The target is a restriction endonuclease from Clostridium estertheticum: MTGIEFEIFIEKLFQCLGYTTVITKASGDQGVDLIIVKNNYKIGVQAKCYSNKVSNSAIQEVVAGRKYYKCDKVMVVTNNFFTKSAVELAKVNDVTLWNRETLNKKIKEIF

The starting binder is an 89-residue miniprotein: QSDEVDEEEIRRGRRRNRRRARKVVKKRLAALGDGDEETVEKYARATRFGADLLFTLAVRKKRGVSISRKDINKVWNFIFNNPFPIALQ

Predicted structure:
Amino acid sequence: MTGIEFEIFIEKLFQCLGYTTVITKASGDQGVDLIIVKNNYKIGVQAKCYSNKVSNSAIQEVVAGRKYYKCDKVMVVTNNFFTKSAVELAKVNDVTLWNRETLNKKIKEIF
Amino acid sequence: QSDEVDEEEIRRGRRRNRRRARKVVKKRLAALGDGDEETVEKYARATRFGADLLFTLAVRKKRGVSISRKDINKVWNFIFNNPFPIALQ
Repeated sequence: MTGIEFEIFIEKLFQCLGYTTVITKASGDQGVDLIIVKNNYKIGVQAKCYSNKVSNSAIQEVVAGRKYYKCDKVMVVTNNFFTKSAVELAKVNDVTLWNRETLNKKIKEIF
Repeated sequence: QSDEVDEEEIRRGRRRNRRRARKVVKKRLAALGDGDEETVEKYARATRFGADLLFTLAVRKKRGVSISRKDINKVWNFIFNNPFPIALQ
């Protein structure tokens, strides 16, 4: 699994939620795994399937990717949780975070 | 007759998922020098499992068809390695 399977699942999830999706070139290059679009609003998405909490390094990566891919906003999605420092860094950089609980809620919206 | 329409939509969606999974798998395998069609198809089947399941259930829910606990648990087990929590029902 887990990275490719997780990315494909997350892509489908956003499509079910009404987004158009574009997968970036090589995986994780420039900190964004896929770009989702709705009403011409572009969001760069990094998908993290980890056995451990996602650290602030993921936030740093996706912030860099925002500029590179010219996204209006960026987010990090995980089936786990974020460290406290990752949450704090995301707040100051306007990065949307979806942890396990948020992901659960979003999947339930489909059902 | 509505069951036939649902099944066709599901088949079309699964074909799209297969094409997408094959594209991603081909890119990854080409980087490793392993790009034969049999290997690509094997990994594409595994790669699209969760997306196919999610899409099938989404189509049925949109059409008002009830979704079994067994099918919901398959989605949760895939993404979270846990059955759907009873407390979140």

The site centers on the target helix running from Ile4 to Cys16, together with a second helical stretch around Arg100 to Ile107 and the terminal Phe111. It mixes hydrophobic side chains with charged ones such as Glu7, Glu11 and Lys12, and the binder meets it with three helices. All structures and effects on binding are computed, and none has been tested by experiment. Each variant is compared with the template, the best design up to that point.

## Variant 1: T47V+K61V

In the binder's second helix, Thr47 rests against target Ile4 and Ile8, and Lys61 against target Phe111. Predicted binding drops sharply with T47V+K61V. The model finds no reliable placement for the binder. Valine removes a hydroxyl at one position and a long, charged side chain at the other, and either loss could matter.

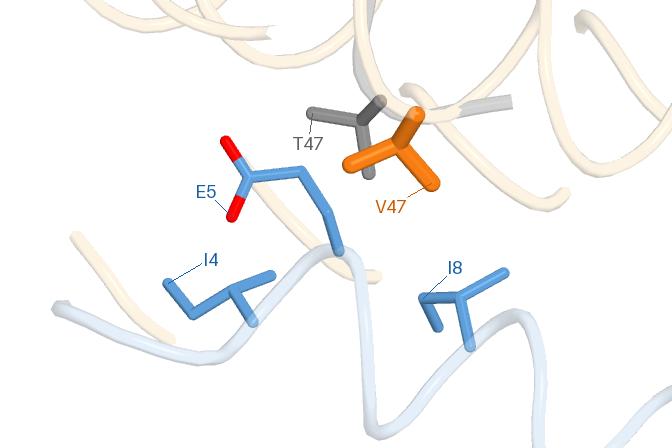
T47V beside target Ile4, Glu5 and Ile8, with the old side chain gray, the new one orange and target residues blue. Dashes in these pictures mark polar contacts in a single prediction; the text follows the consensus of the predictions, so the two can differ.

## Variant 2: A51Y+L54F

Also in the second helix, Ala51 touches target Lys12, while Leu54 sits among target Phe9, Lys12, Leu13 and Phe111. With A51Y+L54F, predicted association is strongly disfavored relative to the template. No convincing complex emerges. Two aromatic rings a turn apart may be more than this surface can accommodate.

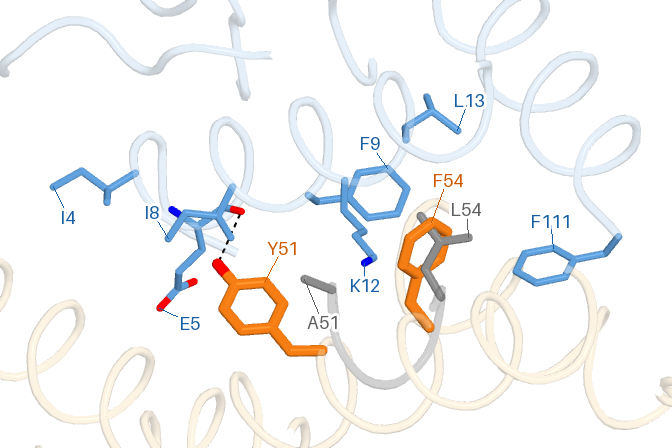
L54F and A51Y near target Ile8, Phe9, Lys12, Leu13 and Phe111.

## Variant 3: L54V+F78L

Binder Leu54 and Phe78, the latter in the third helix, both contact target Phe9. Swapped into the template, L54V+F78L severely impairs modeled binding. The binder's position becomes uncertain. Both replacements are smaller, which probably leaves the hydrophobic patch around target Phe9 underfilled.

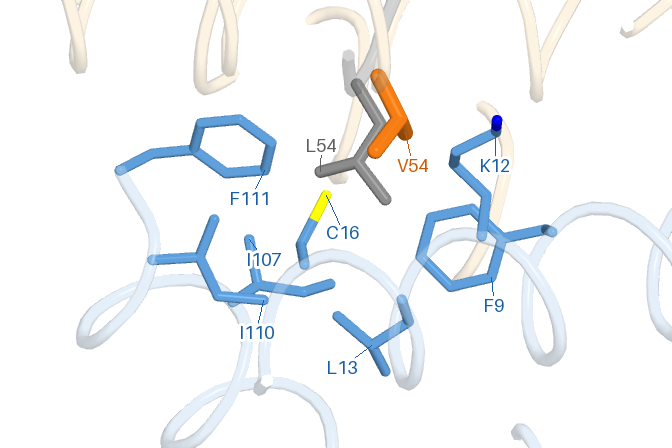
L54V with target Phe9, Lys12, Leu13 and Phe111.

## Variant 4: N17Y+W76L

Asn17, in the binder's first helix, hydrogen-bonds to target Lys12, and Trp76, in the third, lies across target Asn104, Ile107 and Lys108. Following N17Y+W76L, the complex shows much poorer predicted binding. It has no dependable geometry, so the loss of the amide cannot be separated from that of the broad indole ring.

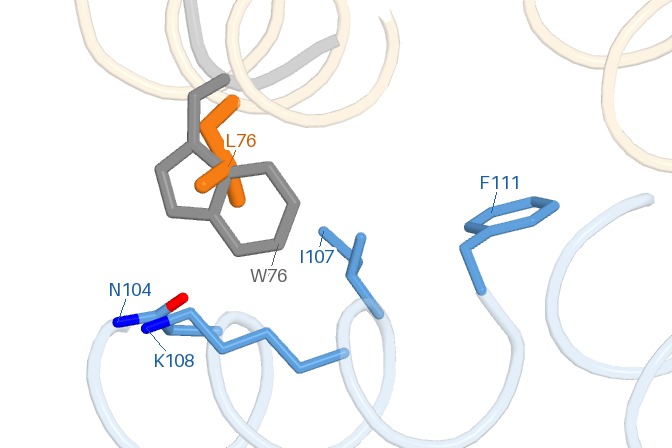
W76L next to target Asn104, Ile107, Lys108 and Phe111.

## Variant 5: L57E+F78N

Binder Leu57 leans on target Phe111, and binder Phe78 on target Phe9. With L57E+F78N, affinity is expected to decrease greatly. The model cannot settle on a bound arrangement. Polar groups facing these rings would plausibly give up water without gaining hydrogen-bond partners.

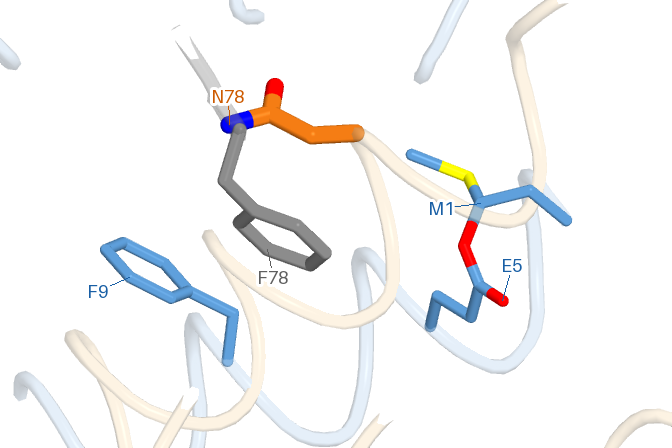
F78N, overlaid on the template's pose, with target Met1, Glu5 and Phe9.

## Variant 6: K27R+T47A

Lys27, in the binder's first helix, has no stable target contact, while Thr47 meets target Ile4 and Ile8. The K27R+T47A variant performs better than the template in the prediction and takes its place.

Arg27 also lacks a steady partner, and Ala47 only grazes target Ile4, Glu5 and Ile8. The binder loses the contact from Val24 to target Ile8 and the salt bridge from Arg28 to target Glu7. A smaller residue at 47 may let the helix seat more easily, but the contacts do not explain the gain.

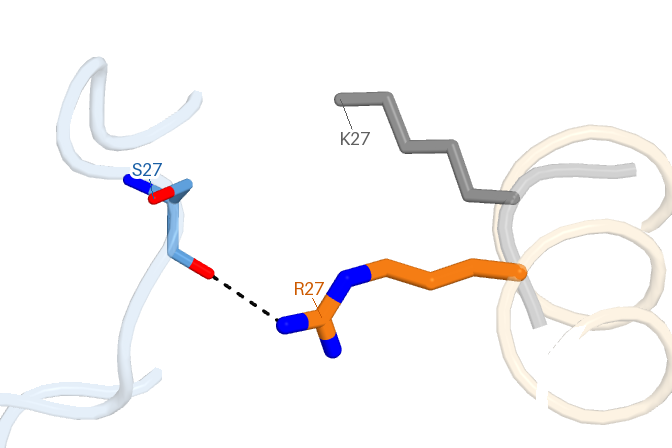
K27R near target Ser27.

## Variant 7: L54V+K61S

Binder Leu54 touches target Phe9, Lys12, Leu13 and Phe111, while binder Lys61 lies against Phe111 and hydrogen-bonds to its backbone. Given L54V+K61S, computed binding falls steeply. Val54 keeps only target Phe9 and Lys12, and Ser61 still touches Phe111 but loses the hydrogen bond. Both side chains appear too short to do their predecessors' work.

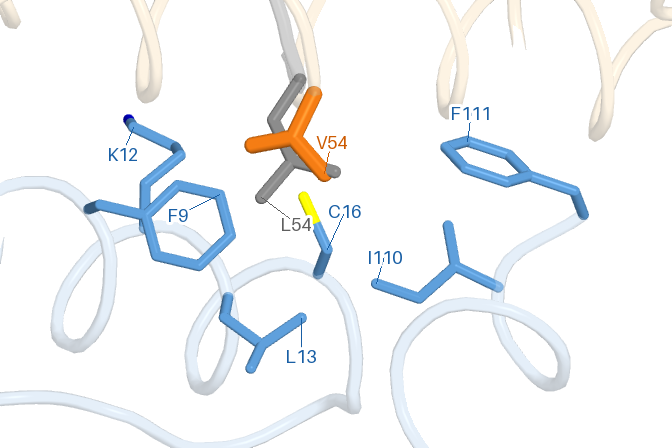
L54V among target Phe9, Lys12, Leu13 and Phe111.

## Variant 8: F55Q+F80T

Binder Phe55 rests on target Lys12. Phe80, in the third helix, spans target Asn79, Arg100, Leu103, Asn104 and Ile107. For F55Q+F80T, predicted association is about on par with the template, which stays.

Gln55 adds a hydrogen bond to target Lys12 as binder Asn17 loses its own, and Thr80 retains only target Arg100. Binder Ile72 and Val75 pick up target Ile107, perhaps compensating. Neither ring seems indispensable in this combination.

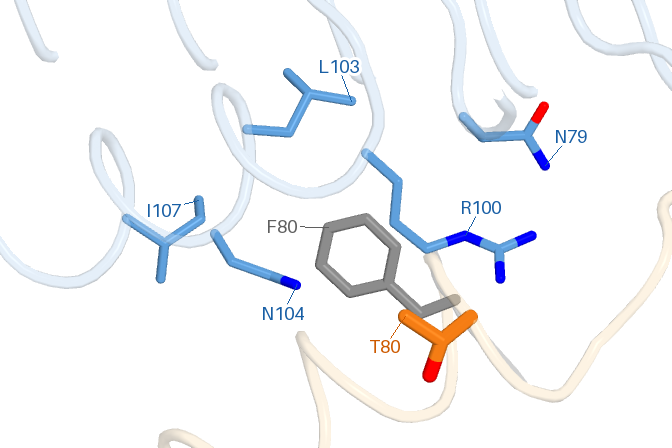
F80T with target Asn79, Arg100, Leu103, Asn104 and Ile107.

## Variant 9: A46S+I72K

Ala46, in the binder's second helix, just brushes target Glu5, and Ile72, in the third, contacts target Phe111. Introducing A46S+I72K boosts predicted binding, and this becomes the template.

Ser46 hydrogen-bonds to target Glu5, while Lys72 keeps the Phe111 contact, presumably through its methylene chain. Binder Arg27 now reaches target Lys25, and binder Phe78 reaches target Met1. The new hydrogen bond is a plausible contributor, though it is not tested alone.

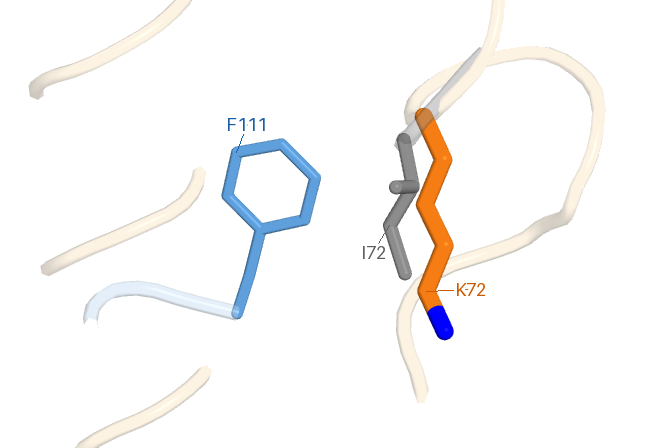
I72K beside target Phe111.

## Variant 10: R28Y+A58V

Arg28, in the binder's first helix, touches target Ile4 and hydrogen-bonds to target Ser27. Ala58, in the second, lightly meets target Cys16 and Ile110. After R28Y+A58V, modeled binding is badly impaired. No trustworthy placement remains. Tyrosine lacks arginine's charge and flexible reach, and valine may crowd a tight spot.

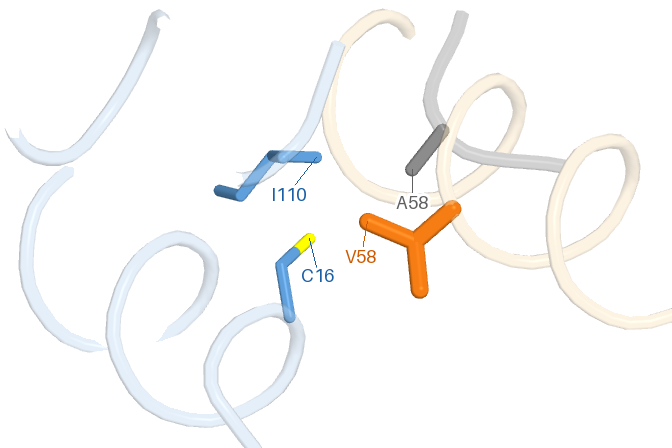
A58V with target Cys16 and Ile110.

## Variant 11: A47N+P83M

Binder Ala47 grazes target Ile4, Glu5 and Ile8, and Pro83, in the loop after the third helix, grazes target Met1. With A47N+P83M, affinity will probably decrease a great deal. The binder shifts, neither new residue holds a target contact, and binder Ser46 loses its hydrogen bond to target Glu5. Asparagine may fit poorly beside the isoleucines, or removing proline may loosen the loop.

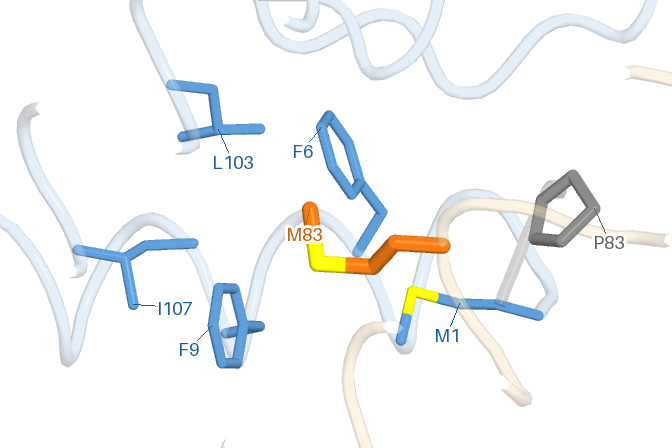
P83M, with the old binder overlaid on the new pose, and target Met1, Phe6 and Phe9.

## Variant 12: A21T+P85R

Ala21, in the binder's first helix, makes glancing contact with target Ile8, as loop residue Pro85 does with target Met1. The A21T+P85R variant is predicted to perform worse than the template. Thr21 settles against target Ile8, while Arg85 only skims target Met1, Thr2 and Glu5. The first helix trades several contacts, with no clear explanation for the decline.

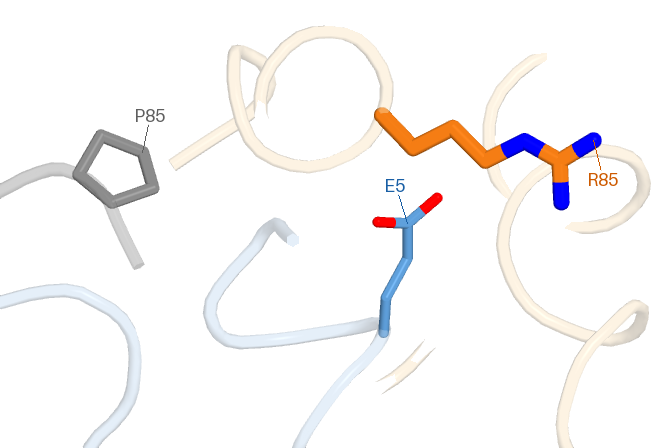
P85R near target Glu5, with the old binder overlaid on the new pose.

## Variant 13: D34I+A51M+L57A+I86S

Binder loop residues Asp34 and Ile86 have no lasting target contacts. Binder Ala51 touches target Ile8 and Lys12, and Leu57 touches target Phe111. With all four replacements, predicted binding rises, and they are carried forward.

Met51 keeps the same partners, Ala57 meets target Ile110 as well as Phe111, and the loop positions stay out of contact. Flexible methionine may fill the space along target Ile8 and Lys12 while alanine allows a closer approach, but no single replacement can be credited.

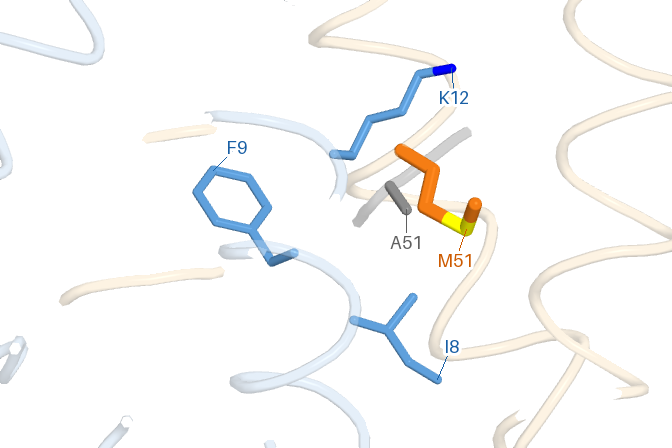
A51M with target Ile8, Phe9 and Lys12.

## Variant 14: L54W+F80T

Binder Leu54 now contacts target Phe9, Lys12, Leu13 and Ile110, and Phe80 still covers the patch around target Leu103 and Ile107. For L54W+F80T, computed association is heavily disfavored. The model yields no credible complex. Since F80T is tolerated in variant 8, albeit in another background, the bulky tryptophan is the likelier cause.

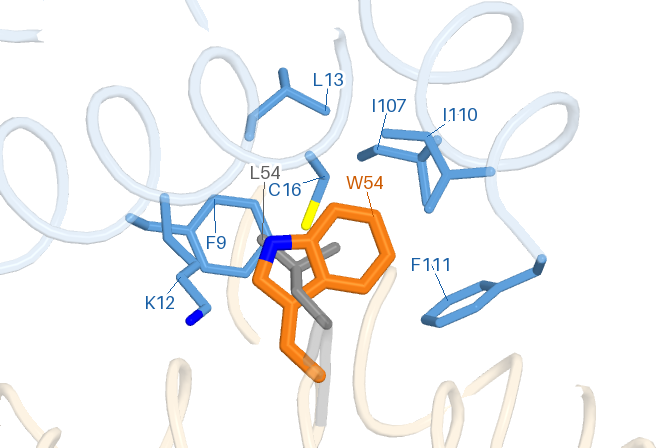
L54W among target Phe9, Lys12, Leu13 and Ile110.

## Variant 15: R20Q+V24A+S46Y+Q89N

Binder Arg20 forms a salt bridge with target Glu11, Val24 contacts target Ile8 and Ile23, and Ser46 hydrogen-bonds to target Glu5. Terminal Gln89 rests against the binder's own Tyr50. Together, the four replacements greatly weaken predicted binding.

Gln20 forfeits the salt bridge, Ala24 keeps only target Ile8, Tyr46 loses the hydrogen bond, and Asn89 merely brushes target Met1. Binder Arg28 also lets go of target Ser27. These losses probably add up.

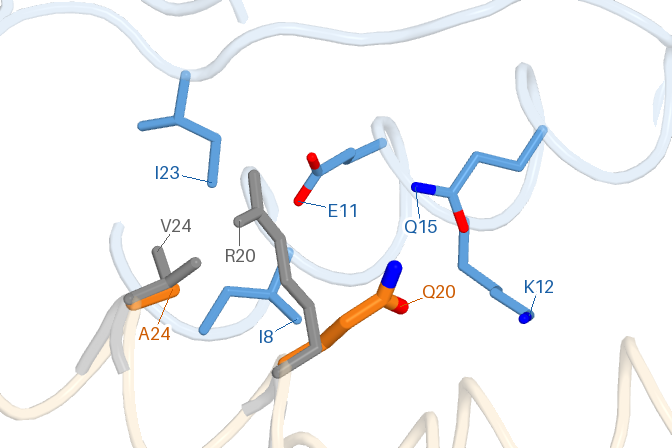
V24A and R20Q with target Ile8, Glu11, Lys12, Gln15 and Ile23.

## Variant 16: I79R+N82Y

Ile79, in the binder's third helix, nestles against target Met1, Phe6 and Phe9, and its backbone hydrogen-bonds to target Asn79. Binder loop residue Asn82 hydrogen-bonds to the backbone of target Met1. Following I79R+N82Y, the complex shows far weaker modeled binding.

Arg79 turns toward target Asn104 and Ile107, and Tyr82 finds no steady partner. A charged side chain seems ill suited to the hydrophobic cluster, and the loop's hold on target Met1 is lost too.

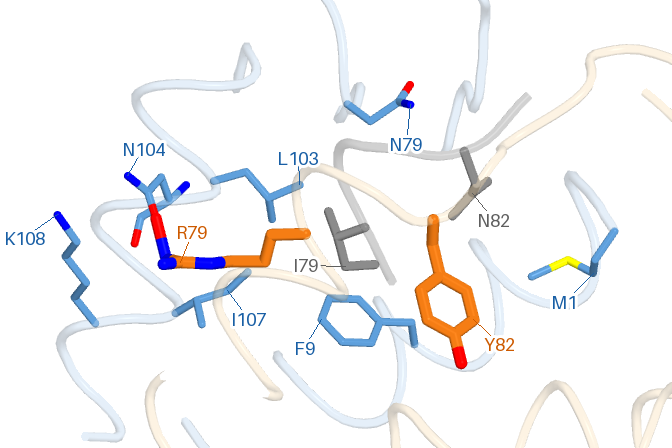
I79R and N82Y with target Met1, Phe9, Asn79, Asn104 and Ile107.

## Variant 17: D52N+F78Y

Asp52, in the binder's second helix, has no consistent target contact, while Phe78 touches target Met1 and Phe9. With D52N+F78Y, affinity is expected to increase, and the variant becomes the template.

Tyr78 keeps both partners, Asn52 stays out of contact, and binder Lys61 gains a hydrogen bond to the backbone of target Glu109. Retaining the ring preserves the packing, and removing a negative charge may help near an acidic target surface, but the contacts leave the cause open.

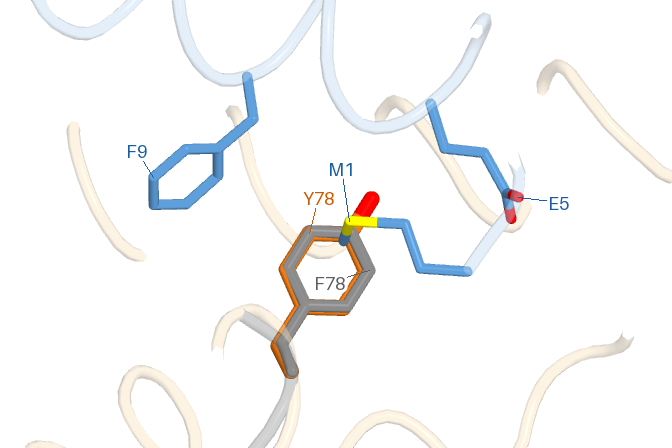
F78Y with target Met1, Glu5 and Phe9.

## Variant 18: R28K+L54Q

Binder Arg28 now forms a salt bridge with target Glu7 and hydrogen-bonds to target Ser27 and the backbones of Thr24, Ala26 and Asp33. Binder Leu54 contacts target Phe9, Lys12 and Leu13. The R28K+L54Q variant performs far worse than the template in the prediction, with no well-defined bound position. Lysine probably cannot reproduce arginine's hydrogen-bond network, and glutamine brings a polar group into a hydrophobic patch.

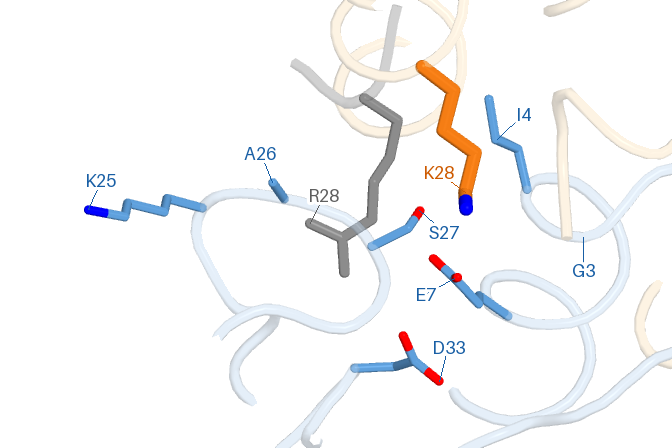
R28K, overlaid on the template's pose, with target Ile4, Glu7, Ala26, Ser27 and Asp33.

## What the target wants

The best design is variant 17, which carries K27R+D34I+A46S+A47 from the sequence positions discussed above, that is, in full, K27R+D34I+A46S+T47A+A51M+D52N+L57A+I72K+F78Y+I86S. It is predicted to bind far better than the start, with a confidently modeled interface.

Its sequence is: QSDEVDEEEIRRGRRRNRRRARKVVKRRLAALGIGDEETVEKYARSARFGMNLLFTAAVRKKRGVSISRKDKNKVWNYIFNNPFPSALQ

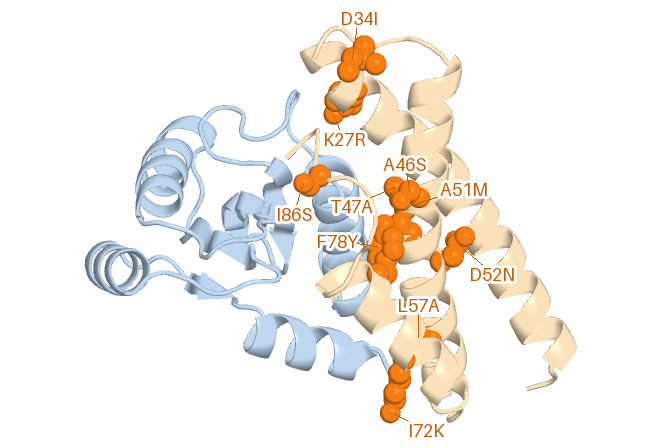
The final complex, with the target pale blue, the binder pale orange and side chains that differ from the start as orange spheres.

The predictions favor a closely fitted hydrophobic center: binder Leu54 against target Phe9, Lys12 and Leu13, an aromatic ring at 78, and Ile79 against target Met1, Phe6 and Phe9. Every variant that replaces Leu54 fares much worse, though each also carries another replacement. Around this center, the favored binder has small residues at 47, 57 and 58, methionine at 51, and Val24 against target Ile8 and Ile23.

At the edges, the predictions favor polar side chains with specific partners: binder Arg28 for target Glu7 and the loop around Ser27, Arg20 for target Glu11, Ser46 for target Glu5, and Lys61 for the backbone at the target's C-terminus. Binder positions 55 and 80 appear more forgiving. The models argue against resizing Leu54, placing charged or strongly polar side chains against the central hydrophobic patch, and giving up these edge interactions. Because replacements always come in groups, each preference remains an inference.